Designing a minibinder against UPF0178 protein EKK64_01225

A lysine reaching out from a strand is the landmark of this site on UPF0178 protein EKK64_01225, from Pseudomonadota. On one side of it runs a helix with exposed hydrophobic side chains, and on the other a more polar helix. The binder has 85 residues in three helices. All structures and binding effects described here come from computation, and none has been measured in a laboratory.

The target sequence, possibly one domain of the protein: MKIYIDADACPKPVKEVIFNIARKATHEIVFVTNQFINLPALPNIRLLQVANTLDAADDEIVKLVENGDLVISNDIPLASQAIEKGAEVITTSGKLFTAQNIKQQLAVRDLMTHLRDNLQITSHSKPFSSQDKRNFANAIQKWLSKKQYEYSTLTQVKKFNDGHDI

The starting binder: SSEAEEYRLYAEVVEKVERLFEAQAENQIRELGLNEEERREAEREEEEEFDQIVEALARWFRKIKSGGEGEEDMRRLLRFLDRFL

In silico complex, binder last:
């Protein structure tokens, strides 16, 4: 199980939360970007640098994700593709995208785009708030706790089956 | 009558958008297993987001009404929303 970070839209407070998770040394964390970013020298965190082309980071994340992986991204089209491969997605504001809810998330995004286009206004991101940081930290911790339980159960089943199949 | 129909359609748009945001809040509560305090916070945040989109809808409604094509635009938006509710 790996955590892929779309680093292009990753606020500094979200990186801080991710770095704290990495210090627990239980999960492989991969920042994907076409830029150089400073990462702490931790054994389970690394940079995957991609070409400086449109959508290169998104394409690489979709290529690499596997069933049970987590992606950190605000890009709903990327989230939809990752979910098709069995991953789940958490936004930087702590929203969880799954196979069950991704269509509704696309609908909200399309609605907002439609309204802003018709009003001829430039869309600006809201400033990242302390509530957003708390929501993100809570969401990723709950997700990791759920996966740790599922992993322990699956490992016990695999250990039994592997002993049988040898 | 055309103006009355436009206001009726707008009210329906607002109602369907509200249902969409409520569904989003319930999905987050269920998928993350939020406790009661976290649930109240998530619901408050969805209400705030809904209030912001209602302001945008109101501005959009006033714009298309002054342009004279408001009924058609709203019926298109209602068909879009119906696909997700």
């Amino acid at each position: 199980m790996k955590i892929y970070i779309d680093a292009d839209a990753c606020p500094k407070p979200v990186k801080e939360v991710i770095f704290n998770i990495a210090r627990k040394a239980t999960h492989e964390i991969v920042f994907v970007t076409n830029q150089f970013i400073n990462l702490p020298a931790l054994p389970n965190i690394r940079l995957l640098q991609v070409a400086n082309t449109l959508d290169a980071a998104d394409d690489e994340i979709v290529k690499l994700v596997e069933n049970g992986d987590l992606v950190i991204s605000n890009d709903i089209p990327l989230a939809s593709q990752a979910i098709e491969k069995g991953a789940e997605v958490i936004t930087t504001s702590g929203k969880l995208f799954t196979a069950q809810n991704i269509k509704q998330q696309l609908a909200v995004r399309d609605l907002m785009t439609h309204l802003r286009d018709n009003l001829q206004i430039t869309s600006h991101s809201k400033p990242f708030s302390s509530q957003d940081k708390r929501n993100f930290a809570n969401a990723i911790q709950k997700w990791l706790s759920k996966k740790q339980y599922e992993y322990s159960t699956l490992t016990q089943v695999k250990k039994f089956n592997d002993g049988h199949d040898i | 009558s055309s103006e009355a129909e436009e206001y009726r359609l707008y009210a329906e748009v607002v109602e369907k958008v509200e249902r969409l945001f409520e569904a989003q809040a319930e999905n987050q509560i269920r998928e993350l297993g939020l406790n009661e305090e976290e649930r109240r916070e998530a619901e408050r945040e969805e209400e705030e987001e809904f209030d912001q989109i209602v302001e945008a809808l109101a501005r959009w409604f006033r714009k298309i009404k002054s342009g004279g094509e408001g009924e058609e635009d709203m019926r298109r938006l209602l068909r879009f929303l119906d696909r997700f509710l």

That lysine is the target's Lys95, which initially forms salt bridges with binder Glu46 and Glu49. Nonpolar binder residues cover the target's Val108, Leu111, Met112 and Leu115. Each trial mutates the binder and is compared with the parent sequence, the best design up to that point.

Trial 1 combines Leu32→Ala in helix 1 with Arg59→Pro in helix 2, and is predicted to be very harmful. In the parent, Leu32 nestles against target Leu96, Ala139 and Lys142, while Arg59 lies on Leu119. The variant cannot be placed reliably on the target. Alanine removes hydrophobic bulk and proline interrupts a helix's hydrogen bonding, so either could be responsible.

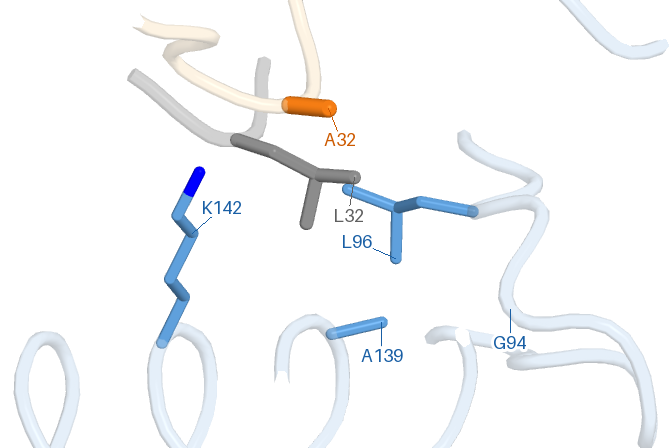
Leu32→Ala near target Leu96, Ala139 and Lys142, with the old side chain gray, the new one orange and target residues blue. Dashes in these pictures mark polar contacts in a single prediction; the discussion ignores those that don't recur across predictions.

In trial 2, Glu41→Arg in helix 2 is predicted to be harmless, though no improvement. Both side chains lie against target Gln131 and hydrogen bond to it. A glutamine amide can donate or accept, which may explain why either charge serves. The parent keeps Glu41.

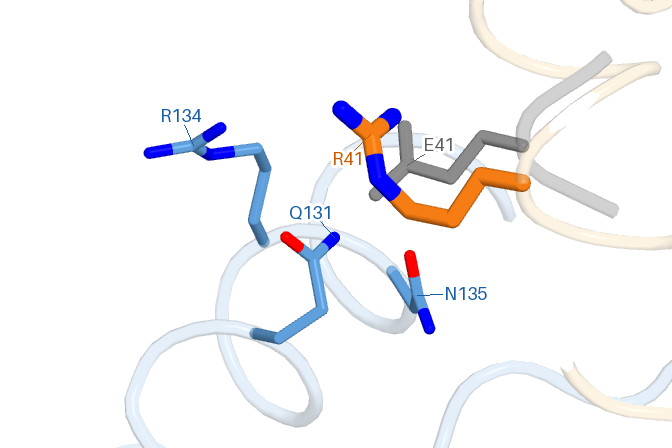
Glu41→Arg beside target Gln131, Arg134 and Asn135.

Trial 3 makes Trp60→Ala and Lys63→Gln, both in helix 2. The pair is predicted to be harmful. Tryptophan covers target Leu115, Asn118 and Leu119, whereas alanine reaches only Leu119. Lys63 hydrogen bonds to the backbone of target Asn118, but glutamine merely grazes Leu119. Lost burial and the lost bond are both plausible causes.

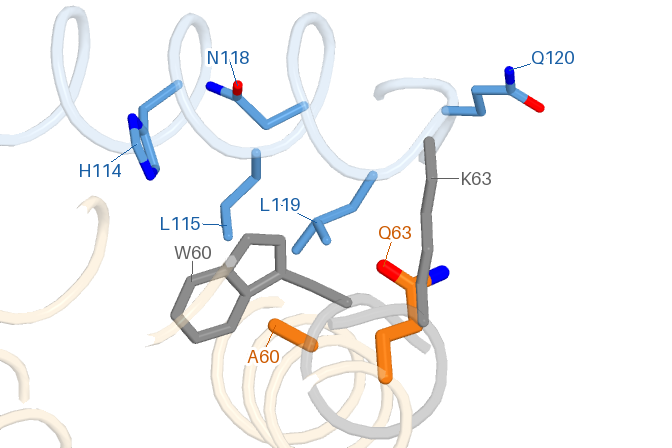
Trp60→Ala and Lys63→Gln with target Leu115, Asn118 and Leu119.

Trial 4 pairs Asn27→Ser in helix 1 with Ile53→Val in helix 2, and is predicted to be helpful. Asparagine touches target Asn101 and hydrogen bonds to Gln104; the shorter serine bonds to Asn101 instead. Isoleucine contacts target Leu111, Met112 and Leu115, while valine retains only Met112. Binder Glu49 also loses its salt bridge to Lys95. These thinner contacts do not readily explain the gain. Both mutations enter the parent sequence.

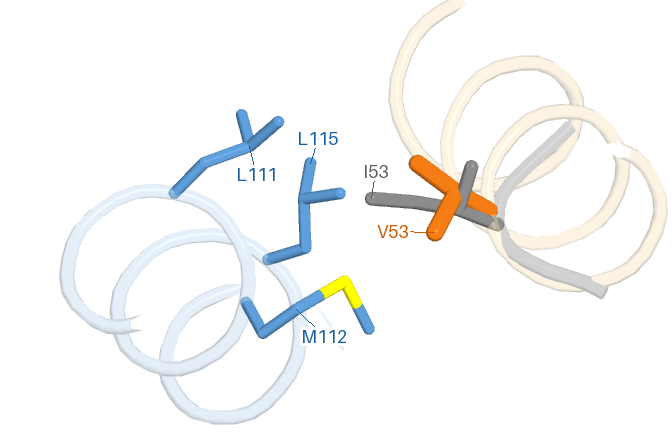
Ile53→Val facing target Leu111, Met112 and Leu115.

Trial 5 tests Gln24→Phe in helix 1, which is predicted to be helpful. Glutamine rests on target Gln105 and Val108. The ring keeps Gln105 and extends to Lys95, Phe97 and Asn101, probably filling the space between strand and helix better, with an aromatic neighbor in Phe97. Elsewhere, binder Glu49 regains Lys95 and binder Ala56 meets Leu115. Phe24 is carried forward.

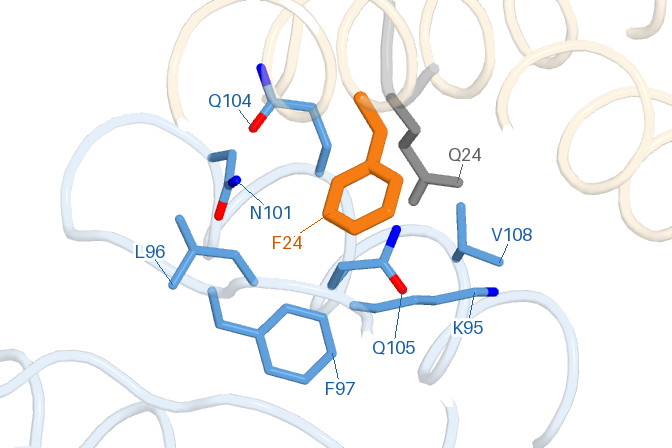
Gln24→Phe among target Lys95, Phe97, Asn101, Gln105 and Val108.

Leu77→Gln in helix 3, trial 6, is predicted to be harmless. Leucine contacts target Leu111, while glutamine only brushes Asn118. Binder Leu81 takes up Leu111, and binder Phe80 trades Ala107 and Asp110 for His114, among other adjustments. This repacking may offset the lost hydrophobic contact. With no gain, Leu77 stays.

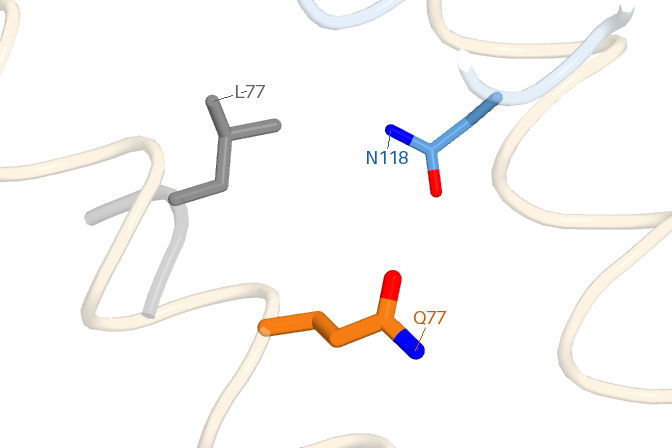
Leu77→Gln near target Asn118, with the old binder superimposed on the new pose.

Trial 7, Phe84→Arg at the end of helix 3, is predicted to be harmless. The ring lies on target Lys103 and Ala107, and arginine keeps only Ala107. Meanwhile binder Glu48 gains a salt bridge to Lys126, and binder Phe80 touches Leu111. A ring seems dispensable at this edge, but the parent is unchanged.

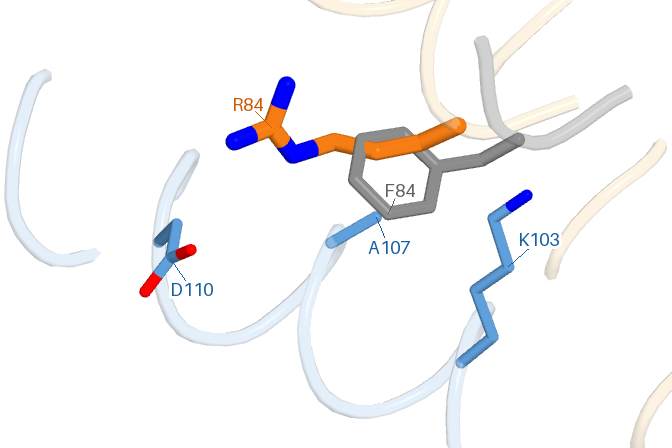
Phe84→Arg beside target Lys103, Ala107 and Asp110.

In trial 8, Ala56→Leu in helix 2 is predicted to be helpful. Alanine touches only target Leu115, while leucine spans Leu115 and Met112. The likely benefit is that a longer nonpolar side chain shields more of this hydrophobic surface from water. Leu56 joins the parent sequence.

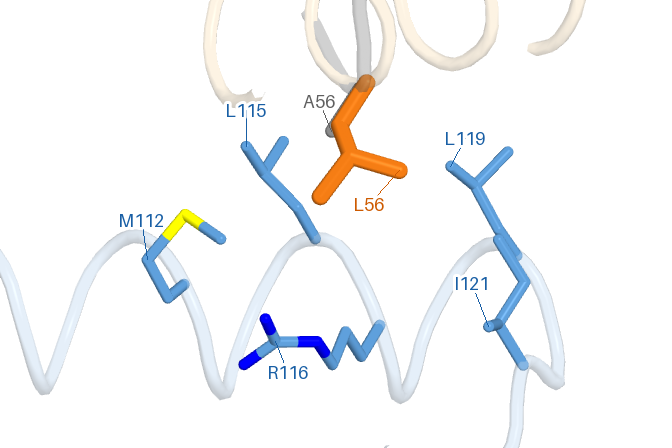
Ala56→Leu against target Met112 and Leu115.

Trial 9 makes Gly67→Glu in helix 2 and is predicted to be harmless. Neither residue has a lasting contact with the target, so the new charge presumably faces solvent. The mutation is not kept.

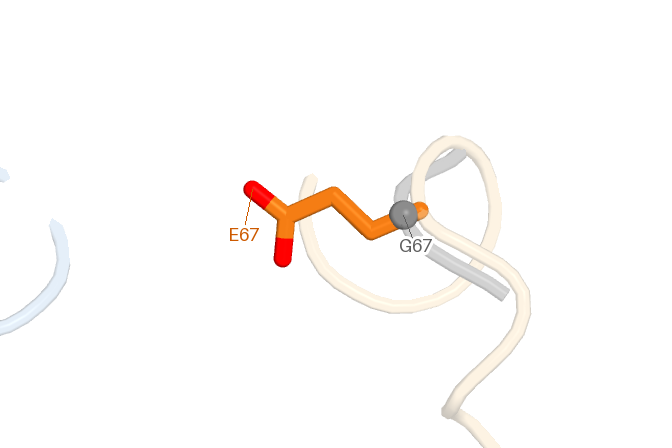
Gly67→Glu, with no target residue near enough to draw.

Trial 10 combines Leu32→Phe at the end of helix 1 with Leu34→Phe in the following loop. Together they are predicted to be harmful. The rings have the same target partners as the leucines: Leu96, Ala139 and Lys142 for position 32, and Lys142 for position 34. Binder Glu49, however, loses its salt bridge to Lys95. The extra bulk finds no new partner and may disturb how the binder sits.

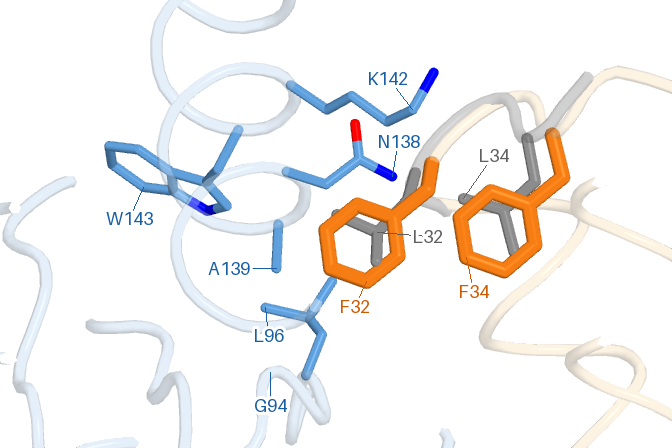
Leu32→Phe and Leu34→Phe around target Leu96, Ala139 and Lys142.

Arg59→Gln in helix 2 and Phe80→Ile in helix 3 make up trial 11, which is predicted to be harmful. Glutamine preserves arginine's contact with target Leu119. Isoleucine, though, scarcely reaches target Ala107 and Asp110, where the ring rested, and binder Leu56 loses Leu115. Looser packing is a reasonable explanation, although neither mutation is tested alone.

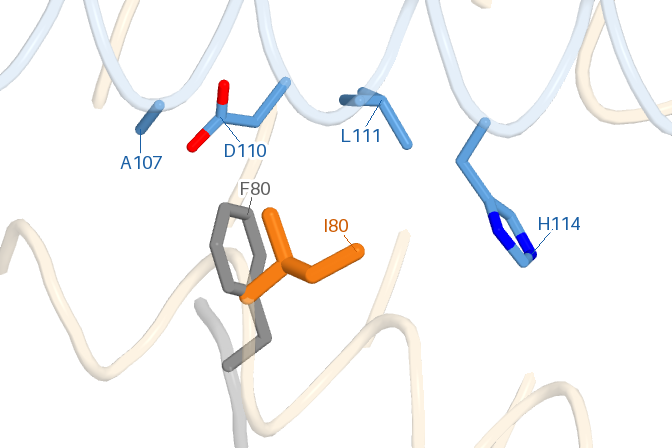
Phe80→Ile near target Ala107 and Asp110.

Trial 12 introduces Gly33→Tyr in the loop and Trp60→Tyr in helix 2, and is predicted to be very harmful. In the parent, Gly33 lightly touches target Lys142, and Trp60 covers Leu115 and Asn118. No dependable binding arrangement emerges for the variant. Glycine permits turns that other residues resist, so loop strain is possible, but this trial cannot separate the mutations.

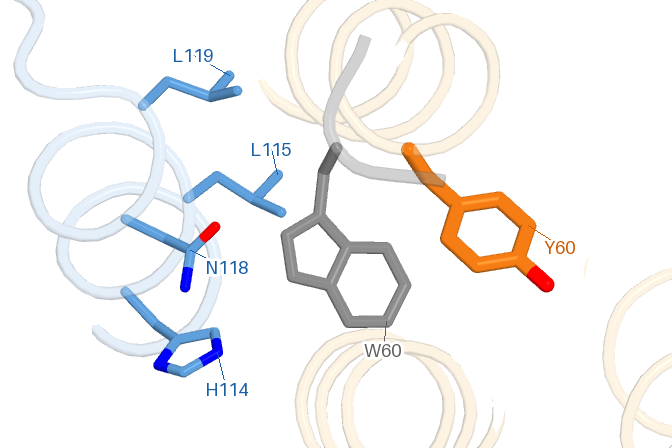
Trp60→Tyr near target His114, Leu115 and Asn118, with the variant superimposed on the earlier design's pose.

In trial 13, Ser27→Ala in helix 1 and Leu56→Phe in helix 2 are predicted to be very harmful. Alanine still touches target Asn101 but cannot form serine's hydrogen bond. Phenylalanine keeps leucine's contacts with target Met112 and Leu115 and adds Ile121. The missing bond may matter, or the ring may crowd a space that suits leucine. Touching more residues does not guarantee a better fit.

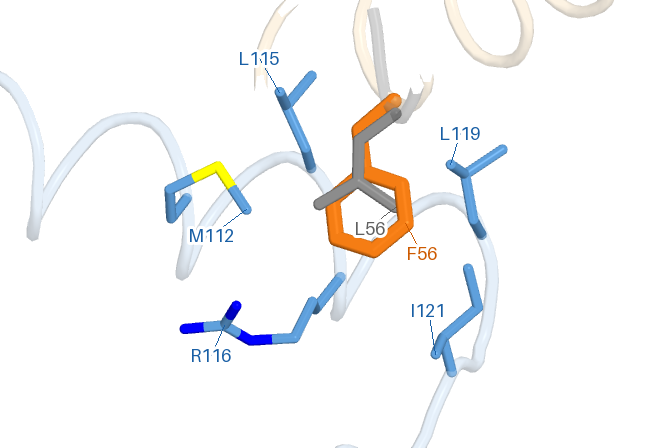
Leu56→Phe among target Met112, Leu115 and Ile121.

Trial 14, Glu43→Arg in helix 2, is predicted to be harmless. Neither side chain engages the target steadily, which probably explains why reversing the charge matters so little. Binder Leu56 picks up target Leu119 without an overall gain, and Glu43 remains.

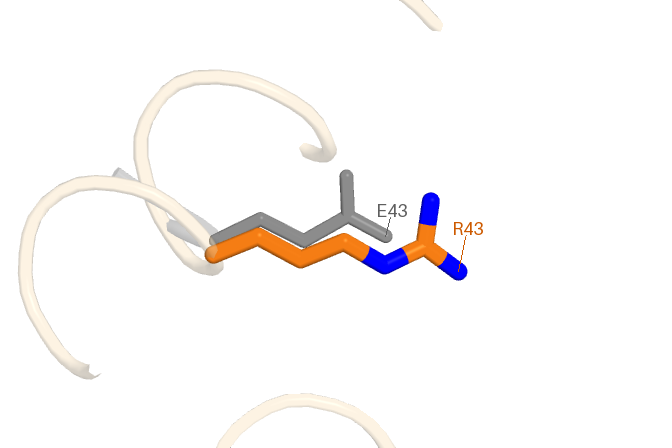
Glu43→Arg, too far from the target for any of its residues to be drawn.

Trial 15 joins Glu45→Arg with Trp60→Tyr, both in helix 2, and is predicted to be helpful. Glutamate hydrogen bonds to target Asn135; arginine instead bonds to the backbone of Ser93 and lies along Lys95. Tyrosine retains tryptophan's packing on target Leu115 and Asn118 and adds a hydrogen bond to His114. Binder Glu41 takes over Asn135 and binder Leu32 reaches Trp143, while contacts from Glu46 to target Lys95 and from Val17 and Leu77 to target Leu111 lapse.

The new hydrogen bonds may account for the gain, with the credit undivided, and both mutations are kept. Since Tyr60 is accommodated here, Gly33→Tyr becomes the likelier culprit in trial 12.

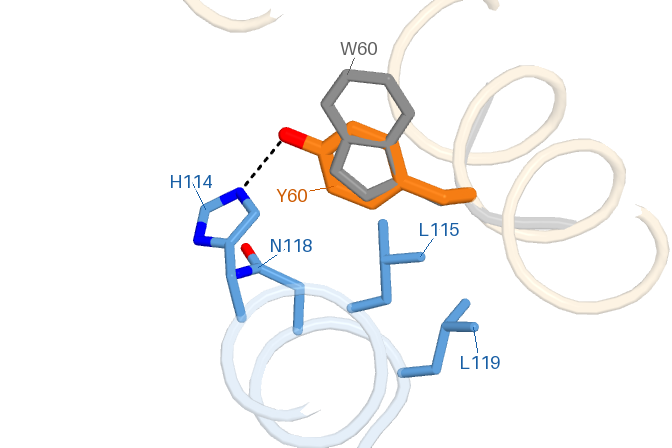
Trp60→Tyr beside target His114, Leu115 and Asn118.

Trial 16 makes Leu34→Val in the loop and is predicted to be very harmful. Leucine lies against target Lys142, but the shorter valine has no steady partner. The binder shifts, and its Glu31 loses both packing on target Leu96 and polar bonds to Lys146. Leucine's reach and shape seem to hold this corner in place.

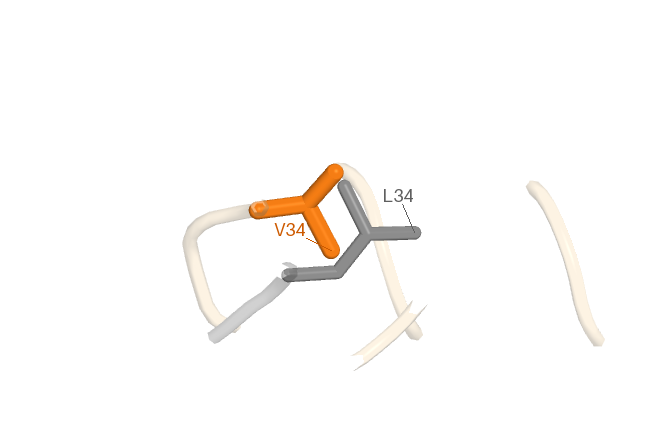
Leu34→Val, with the old binder superimposed on the new pose and no target residue near enough to draw.

In trial 17, Glu46→Asp and Glu49→Lys in helix 2 are predicted to be harmless. Position 46 goes from grazing target Lys95 to no lasting contact. Position 49 gives up its salt bridge to Lys95 and puts a positive charge near target Arg116. Binder Phe80 regains Asp110, but the contacts hardly explain the tolerance; exposed charges may simply be well screened by water. Neither mutation is kept.

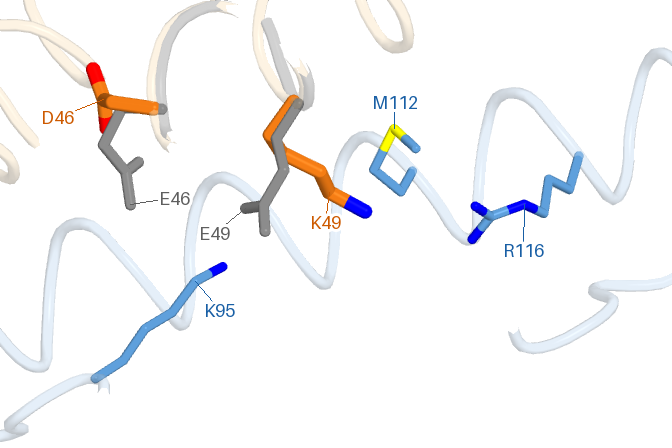
Glu46→Asp and Glu49→Lys near target Lys95, Met112 and Arg116.

The best design is the one from trial 15, carrying Gln24→Phe, Asn27→Ser, Glu45→Arg, Ile53→Val, Ala56→Leu and Trp60→Tyr. It is predicted to be a large improvement on the start, with a confidently modelled interface.

Its sequence: SSEAEEYRLYAEVVEKVERLFEAFAESQIRELGLNEEERREAERREEEEFDQVVELLARYFRKIKSGGEGEEDMRRLLRFLDRFL

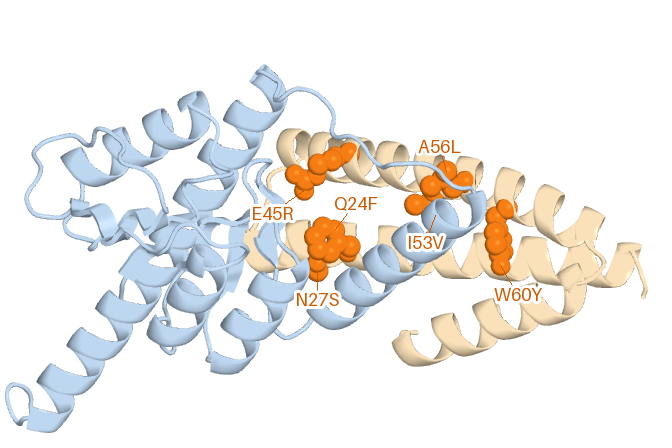
The final complex, with the target pale blue, the binder pale orange and the side chains that differ from the start as orange spheres.

The predictions favor well-fitted nonpolar side chains on this target. The clearest cases are a ring at binder position 24, beside target Lys95 and Phe97, and leucine at 56, over Met112 and Leu115. They also favor keeping the binder's Leu32, Gly33 and Leu34 around target Lys142. With support only from paired mutations, they favor Val53, aromatic residues at 60 and 80, and hydrogen bonds from binder Ser27, Arg45, Tyr60 and Lys63 to target Asn101, Ser93, His114 and Asn118, respectively.

Charge appears negotiable at binder positions 41, 43, 49, 67 and 84, even where a salt bridge to target Lys95 is lost. The predictions argue against shortening Leu34 and, less directly, against shrinking positions 32, 60 or 80, putting proline in helix 2, or placing rings at 32 to 34 or at 56.